# Reading a Tail Terminator Surface, One Side Chain at a Time

The surface at stake here mixes grease with charge. On the target, a tail terminator protein, the strands present a patch built from Val56, His58, Thr73, Leu75, Val132 and Tyr134, with Glu136 at its edge. Beside it, a loop pushes out Phe38 and Leu39. Positively charged Arg41 and Lys48 lie to one side, and another loop brings prolines 123 and 127 together with the acidic Asp124 and Asp125.

Target sequence: MTPLDVSDGIAAYLMDELRKLNETSDVATSPIRVWSGFLPRVDKNEDKRKLCPAVVVHPYSVSDADSSTVGITVLVTTYDEALTKGHVGLYHLLEVVRERLLSDNPVALKYEIKENTVNTTIPDDQPYPQWVGYLEFEVYIPVIRRNLNKIFTDNKVIE

The binder is a 75-residue helical miniprotein. Its second helix covers most of this surface: Phe43, Trp46, Phe47 and Ile50 supply the nonpolar contacts, while Lys51 and Lys54 pair with Glu136 and Asp124. From the first helix, Glu13 reaches Lys48 and Asp18 reaches Arg41.

Starting binder sequence: SVRMLRFESPEEEDEFYDERAREALEEVGVDDPTDDEIAEAAFELWFFKIKHGKKYEDLEELVDAFVEVLRRRLQ

Computed backbone of the complex, before any changes:
């Protein structure tokens, strides 16, 4: 289980969950796109509204301590030009994502979020009229064990 | 300052992050970075600016800090 596997798996889960919620909503809304890795570029003839609303699942670290974990960011972004309430859609979508991940841990019955690592942030400095918030948390991955056979025969292998 | 981060168009913004991401990758030893490497680093720099932009007086200071993030990752 690699960092990219974790990122892809959580992105697939969120895509399915957000699609289900959109299909059961009484309110017509734009489809929410979910990406693993990074947000795609804006084509020359398109604007940022076509990329939003979006969720990006991004691995940012791997830690090998008593356990091994992948640091995951779930970035949520919306587009709204309203000066006084343009942020409201972001707060709502971010809370939906937060609730799904926390209540369904282990996510997709496979990706266990490490307790007490979840943090939700809405930065003060927003790229208006785009709005951004994100969750950060750690997900358990299998521990890599030292190869004792290499120690007795060949020691070129790193970790 | 944050005010030095305003762009006149989405294309200008993308070009800025691509250029600075390429330069950052080259500075940390990635010779001739691929388009995918640049796109990922450009996204990370954009997000780094969103997370940390208030901590820096200008874009150059921000980019220098991002270079150090990349350097630590590649060690």

The structures are computed, and so are the outcomes: a prediction model's scoring of each interface stands in for any laboratory measurement. Each mutant is compared with the best design so far, and replaces it only if it is predicted to do better.

## Isoleucine 50 to valine

Isoleucine 50 to valine was evaluated for its effect on binding to the target, and the predicted call is strongly unfavorable. The starting design stays the best. In it, binder Ile50 sits on helix 2 against the target's Pro123, Pro127 and Val132. The mutant gets no reliable placement on the target, so its contacts cannot be compared. Valine is also nonpolar but smaller, and probably fills this pocket less well.

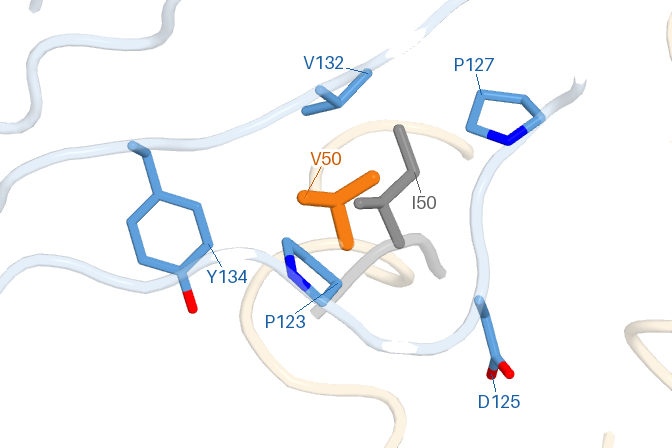
Isoleucine 50 to valine, with the old side chain in gray, the new one in orange and target residues Pro123, Asp125, Pro127, Val132 and Tyr134 in blue. Each close-up shows one of several predicted models, with close polar atoms joined by dashes; the discussion ignores those that don't recur across predictions.

## Lysine 51 to methionine

The predicted outcome of lysine 51 to methionine is a large loss of binding to the target, and the starting design is kept. Binder Lys51, one residue further along helix 2, lies against the target's Tyr134 and forms a salt bridge with Glu136. Methionine is flexible but uncharged, so it cannot answer that glutamate, a likely reason for the drop. The model offers no trustworthy pose to confirm it.

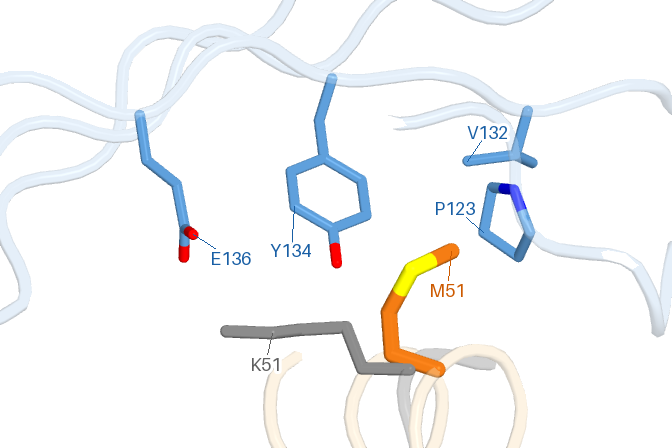
Lysine 51 to methionine, laid onto the earlier design's pose, near target residues Pro123, Val132, Tyr134 and Glu136.

## Phenylalanine 47 to leucine

Engagement of the target by the phenylalanine 47 to leucine mutant is predicted to intensify, a plain gain, and this mutant becomes the best design so far. Phe47 touches the target's Thr73, Leu75 and Tyr134; Leu47 rests on His58 instead. Around it, binder Phe43 picks up Leu75, Glu44 picks up Phe38, and Ile50 trades Pro123 for Tyr134, while Ala39 loses Phe38. A smaller nonpolar side chain may let the neighbors settle closer to the surface.

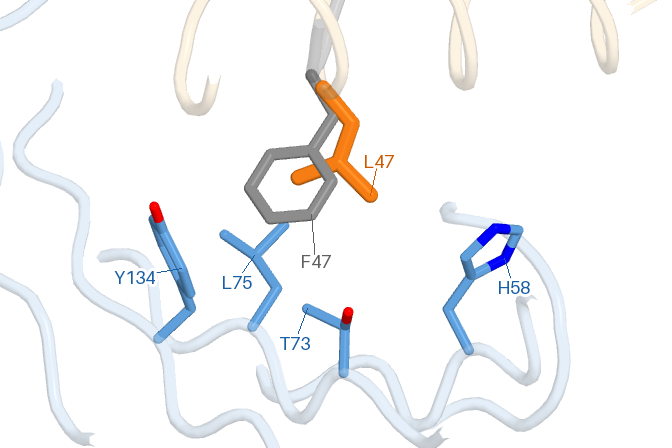
Phenylalanine 47 to leucine, near target residues His58, Thr73, Leu75 and Tyr134.

## Lysine 51 to isoleucine

Binding by the lysine 51 to isoleucine mutant is predicted to trail far behind that of the best design so far, which is unchanged. In that design, Lys51 hydrogen-bonds to the target's Thr73, lies along Tyr134 and Glu136, and keeps its salt bridge with Glu136. Isoleucine can offer neither the charge nor the hydrogen bond, which probably hurts beside an acidic residue. No dependable pose emerges for the mutant.

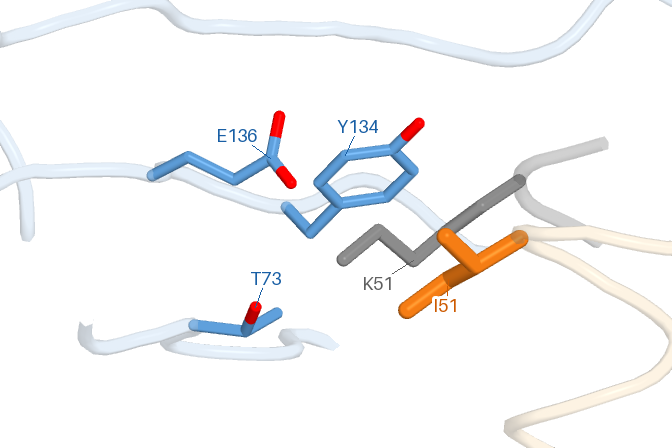
Lysine 51 to isoleucine, near target residues Thr73, Tyr134 and Glu136.

## Leucine 47 to lysine

Bottom line on leucine 47 to lysine: much poorer predicted binding, so leucine stays. Leu47 rests against the target's His58, with Thr73 and Leu75 nearby. The replacement puts a positive charge where a nonpolar side chain had been, and that charge likely has no good partner here. The model cannot place the mutant with any certainty, so this rests on chemistry rather than on observed contacts.

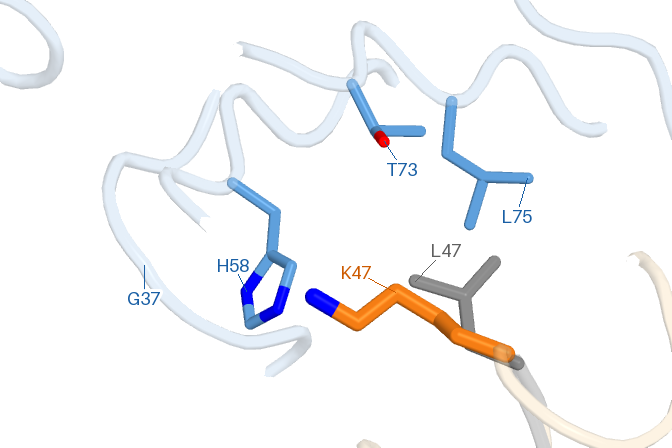
Leucine 47 to lysine, laid onto the earlier design's pose, near target residues Gly37, His58, Thr73 and Leu75.

## Phenylalanine 43 to glutamine

Grafting phenylalanine 43 to glutamine onto the best design so far is predicted to loosen its grip on the target severely, and the replacement is dropped. Phe43 is a hub, touching the target's Phe38, Leu39, Val56 and Leu75. Gln43 keeps the first two and adds a hydrogen bond to the backbone of Leu39, but loses Val56 and Leu75. On helix 1, Glu13 also gives up its salt bridge with Lys48, while Asp14 moves against that lysine. One new hydrogen bond apparently does not repay the lost nonpolar contact.

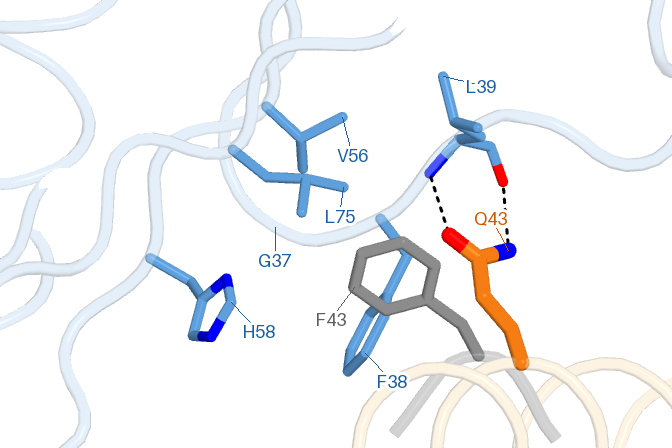
Phenylalanine 43 to glutamine, near target residues Gly37, Phe38, Leu39, Val56, His58 and Leu75.

## Lysine 51 to tryptophan

Lysine 51 to tryptophan was evaluated for its effect on binding to the target, and the predicted call is strongly unfavorable; lysine remains. Tryptophan could in principle stack on the target's Tyr134, but it is bulky and has no charge to offer Glu136. Either property could explain the loss, and with no settled pose the two cannot be separated.

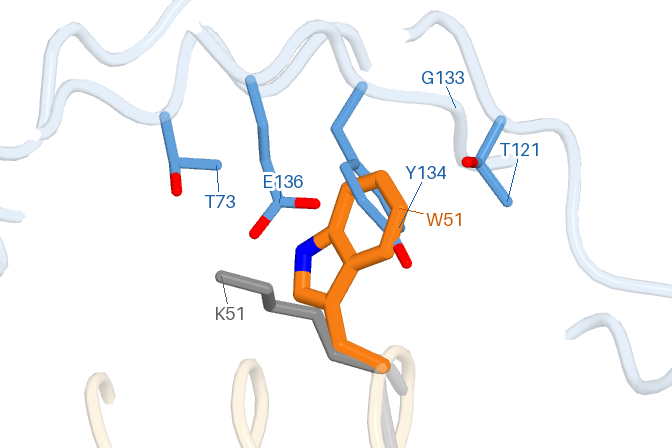
Lysine 51 to tryptophan, laid onto the earlier design's pose, near target residues Thr73, Thr121, Gly133, Tyr134 and Glu136.

## Leucine 47 to alanine

The predicted outcome of leucine 47 to alanine is a large loss of binding to the target, and leucine 47 is retained. Alanine is nonpolar too, but it is much smaller, so it probably leaves a gap where Leu47 meets the target's His58. The mutant's own placement is too uncertain to show what happens there.

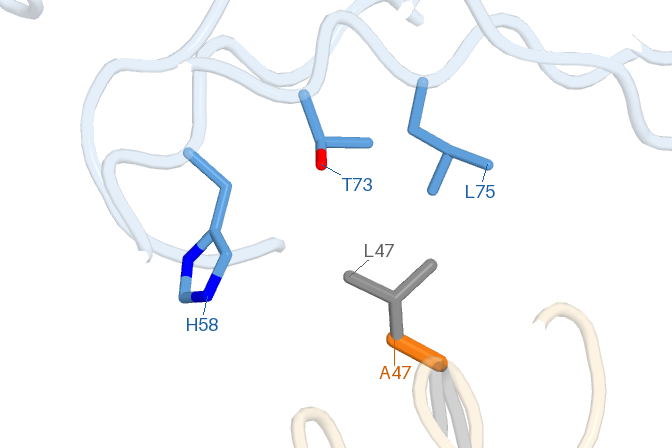
Leucine 47 to alanine, laid onto the earlier design's pose, near target residues His58, Thr73 and Leu75.

## Glutamate 40 to arginine

Engagement of the target by the glutamate 40 to arginine mutant is predicted to persist essentially unchanged. With no gain, the best design so far keeps its glutamate. Either side chain lies against the target's Phe38, even though the charge is reversed. The contact probably depends on the chain's bulk rather than its sign.

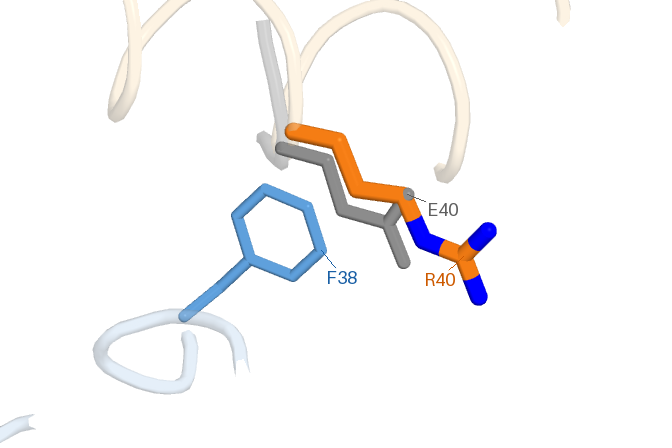
Glutamate 40 to arginine, near target residue Phe38.

## Lysine 51 to arginine

Binding by the lysine 51 to arginine mutant is predicted to trail far behind that of the best design so far, and lysine stays. Arg51 keeps every contact that Lys51 makes: the hydrogen bond to the target's Thr73, the packing on Tyr134 and Glu136, and the salt bridge. The only listed loss is next door, where Ile50 no longer touches Tyr134. That seems small for so large a drop, so the contacts do not fully explain it; arginine's greater bulk may play a part.

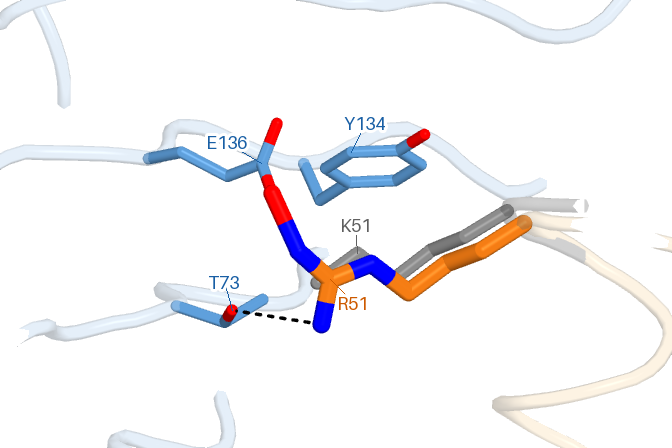
Lysine 51 to arginine, near target residues Thr73, Tyr134 and Glu136.

## Isoleucine 50 to proline

Bottom line on isoleucine 50 to proline: much poorer predicted binding, and isoleucine is kept. Ile50 now touches the target's Pro127, Val132 and Tyr134. Proline is smaller and tends to disrupt a helix when placed within one, so it may disturb the binder itself as well as the contact. The model finds no convincing pose.

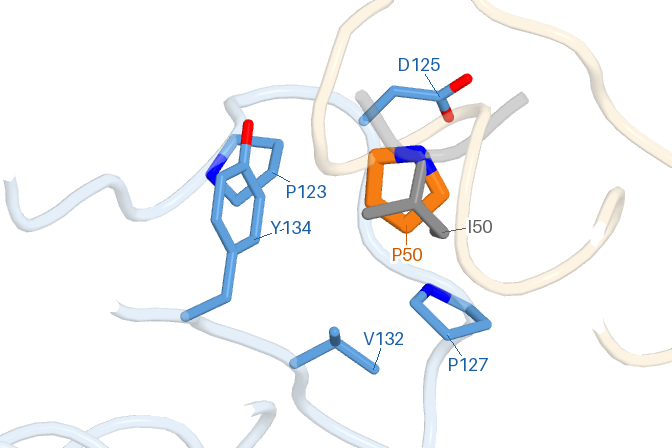
Isoleucine 50 to proline, near target residues Pro123, Asp125, Pro127, Val132 and Tyr134.

## Glutamate 13 to asparagine

Grafting glutamate 13 to asparagine onto the best design so far is predicted to loosen its grip on the target, a plain loss rather than a large one. Glutamate stays. Glu13, on helix 1, forms a salt bridge with the target's Lys48; Asn13 has no steady contact. Losing the negative charge opposite a lysine is the likely cost. Glu44 on helix 2 also loses its contact with Phe38.

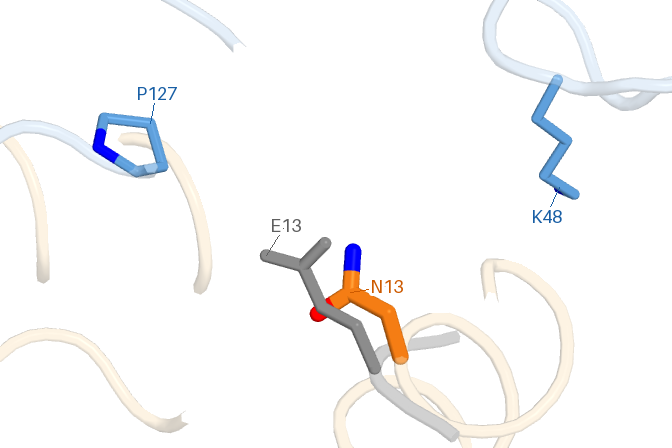
Glutamate 13 to asparagine, near target residues Lys48 and Pro127.

## Glutamate 44 to tyrosine

Glutamate 44 to tyrosine was evaluated for its effect on binding to the target, and the predicted call is strongly unfavorable, so glutamate remains. Glu44 lies against the target's Phe38 and His58. An aromatic ring might seem suited to such neighbors, but tyrosine is bulkier and lacks glutamate's charge, and probably does not fit the space. Its pose is unresolved.

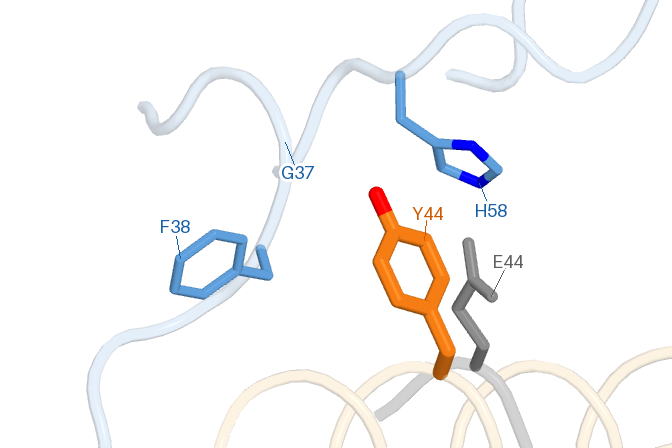
Glutamate 44 to tyrosine, near target residues Gly37, Phe38 and His58.

## Aspartate 14 to asparagine

The predicted outcome of aspartate 14 to asparagine is a large gain in binding to the target, and this mutant becomes the best design so far. Asp14, on helix 1, forms a salt bridge with the target's Lys48. Asn14 gives that up, packs on Arg41 and hydrogen-bonds to the backbone of Val42. Nearby, the backbone of Glu8 hydrogen-bonds to Asn45, and Pro10 gains Val42 and Asp43; Phe43 loses Val56. An uncharged polar side chain seems to suit this loop better than a charged one.

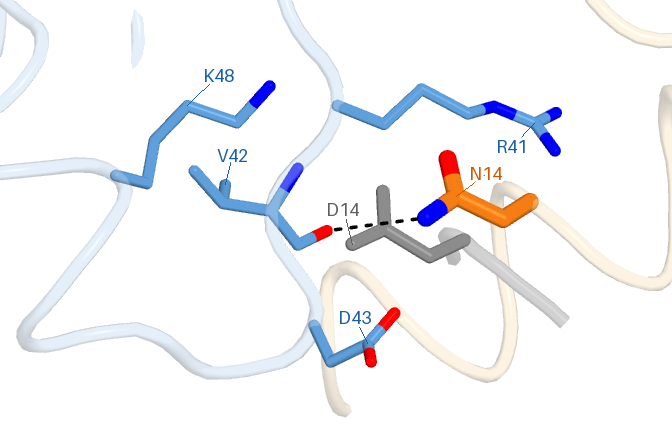
Aspartate 14 to asparagine, near target residues Arg41, Val42, Asp43 and Lys48.

## Isoleucine 50 to valine, with asparagine 14 in place

Engagement of the target by the isoleucine 50 to valine mutant is predicted to wane, this time plainly rather than drastically, and isoleucine is kept. Here the pose can be read: Val50 holds on to the target's Tyr134 but loses Pro127 and Val132, as expected of a smaller side chain. Further off, Glu8 loses its hydrogen bond to Asn45, Glu11 its contact with Asp43, and Lys51 its packing on Thr73.

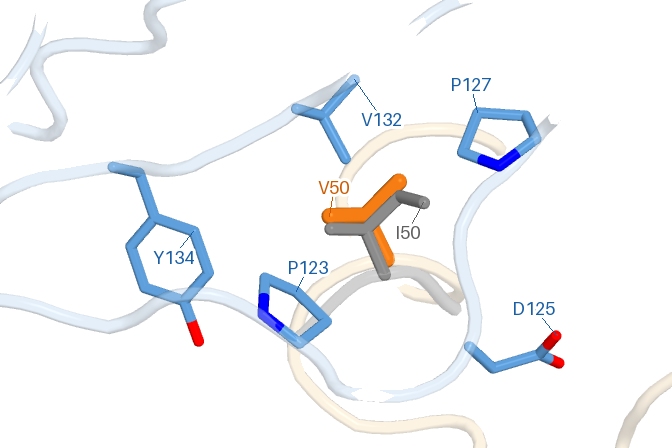
Isoleucine 50 to valine in the newer design, near target residues Pro123, Asp125, Pro127, Val132 and Tyr134.

## Lysine 51 to methionine, with asparagine 14 in place

Binding by the lysine 51 to methionine mutant is predicted to trail far behind that of the best design so far, which stands. Met51 still packs on the target's Tyr134 and Glu136, but the hydrogen bond to Thr73 and the salt bridge with Glu136 are gone, probably because the charged, polar end is missing. Elsewhere, Glu8 loses Asn45, Ala39 loses Arg41, and Phe43 swaps Leu75 for Val56.

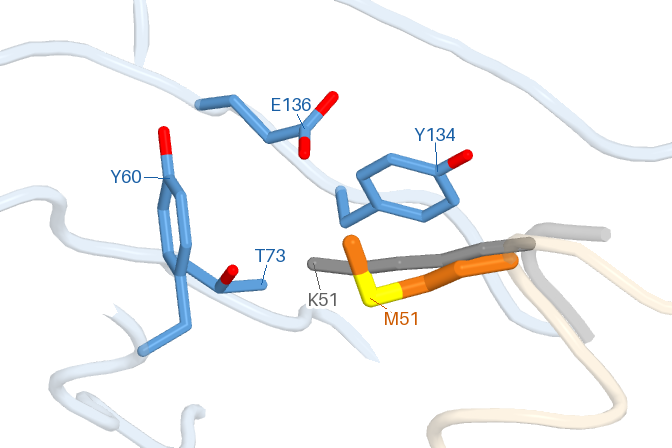
Lysine 51 to methionine in the newer design, near target residues Tyr60, Thr73, Tyr134 and Glu136.

## Glutamate 11 to arginine

Bottom line on glutamate 11 to arginine: predicted binding is essentially unaffected, and the glutamate is kept. On helix 1, residue 11 pairs backbone to backbone with the target's Asp43 and packs on it, and both contacts survive the replacement. Because the hydrogen bond does not involve the side chain, a reversed charge likely matters little.

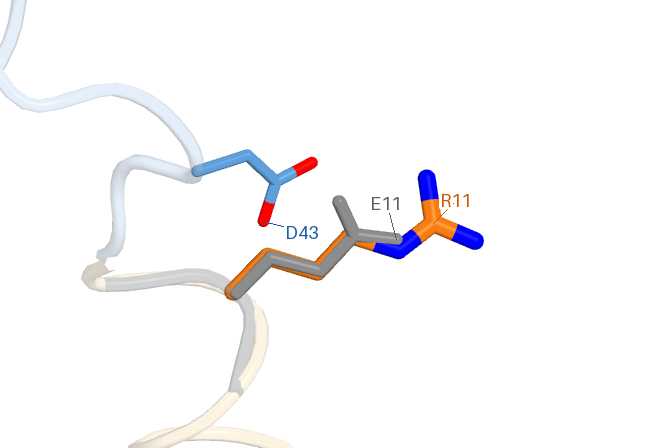
Glutamate 11 to arginine, near target residue Asp43.

## The design that comes out ahead

The overall best is the starting design with two replacements, phenylalanine 47 to leucine and aspartate 14 to asparagine. It is predicted to bind far better than the start, with a confidently modelled interface.

Final binder sequence: SVRMLRFESPEEENEFYDERAREALEEVGVDDPTDDEIAEAAFELWLFKIKHGKKYEDLEELVDAFVEVLRRRLQ

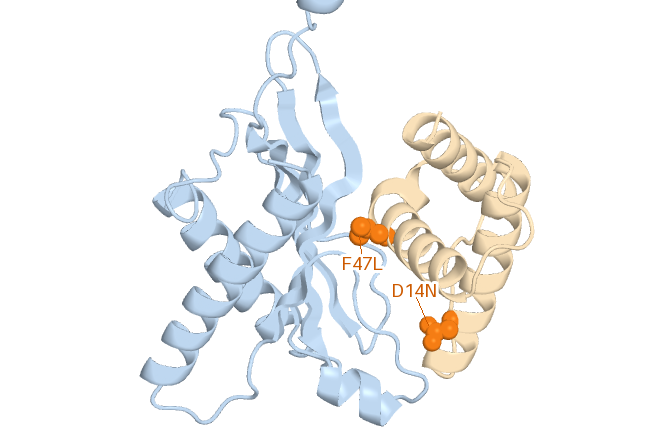
The whole final complex, with the target in pale blue, the binder in pale orange, and the side chains that differ from the start, Leu47 and Asn14, as orange spheres.

## What this target wants from a binder

The predictions favor a nonpolar ridge on helix 2, with each side chain sized to its place. Position 43 favors phenylalanine over polar glutamine, against the target's Phe38, Leu39 and Leu75. Position 47 favors leucine: phenylalanine is predicted to be worse, and alanine and lysine far worse. Position 50 favors isoleucine; valine falls short in both designs where it is tried, and proline fails badly.

Position 51 is the most exacting. Lysine reaches Thr73, Tyr134 and Glu136 together, and methionine, isoleucine, tryptophan and even arginine are all predicted to be much worse. A positive charge probably helps, but it is not enough.

On helix 1, position 14 favors asparagine, which reaches the backbone of Val42. Removing a negative charge is not a general rule, though: the same replacement next door, at position 13, is predicted to hurt, at least while aspartate 14 is present. Positions 11 and 40 tolerate a reversed charge, which makes them reasonable places to vary for other purposes. At position 44, the predictions advise against tyrosine.

Trp46, Asp18, Lys49 and Lys54 also touch the target in the final model, but no replacement tests them, so their importance remains open.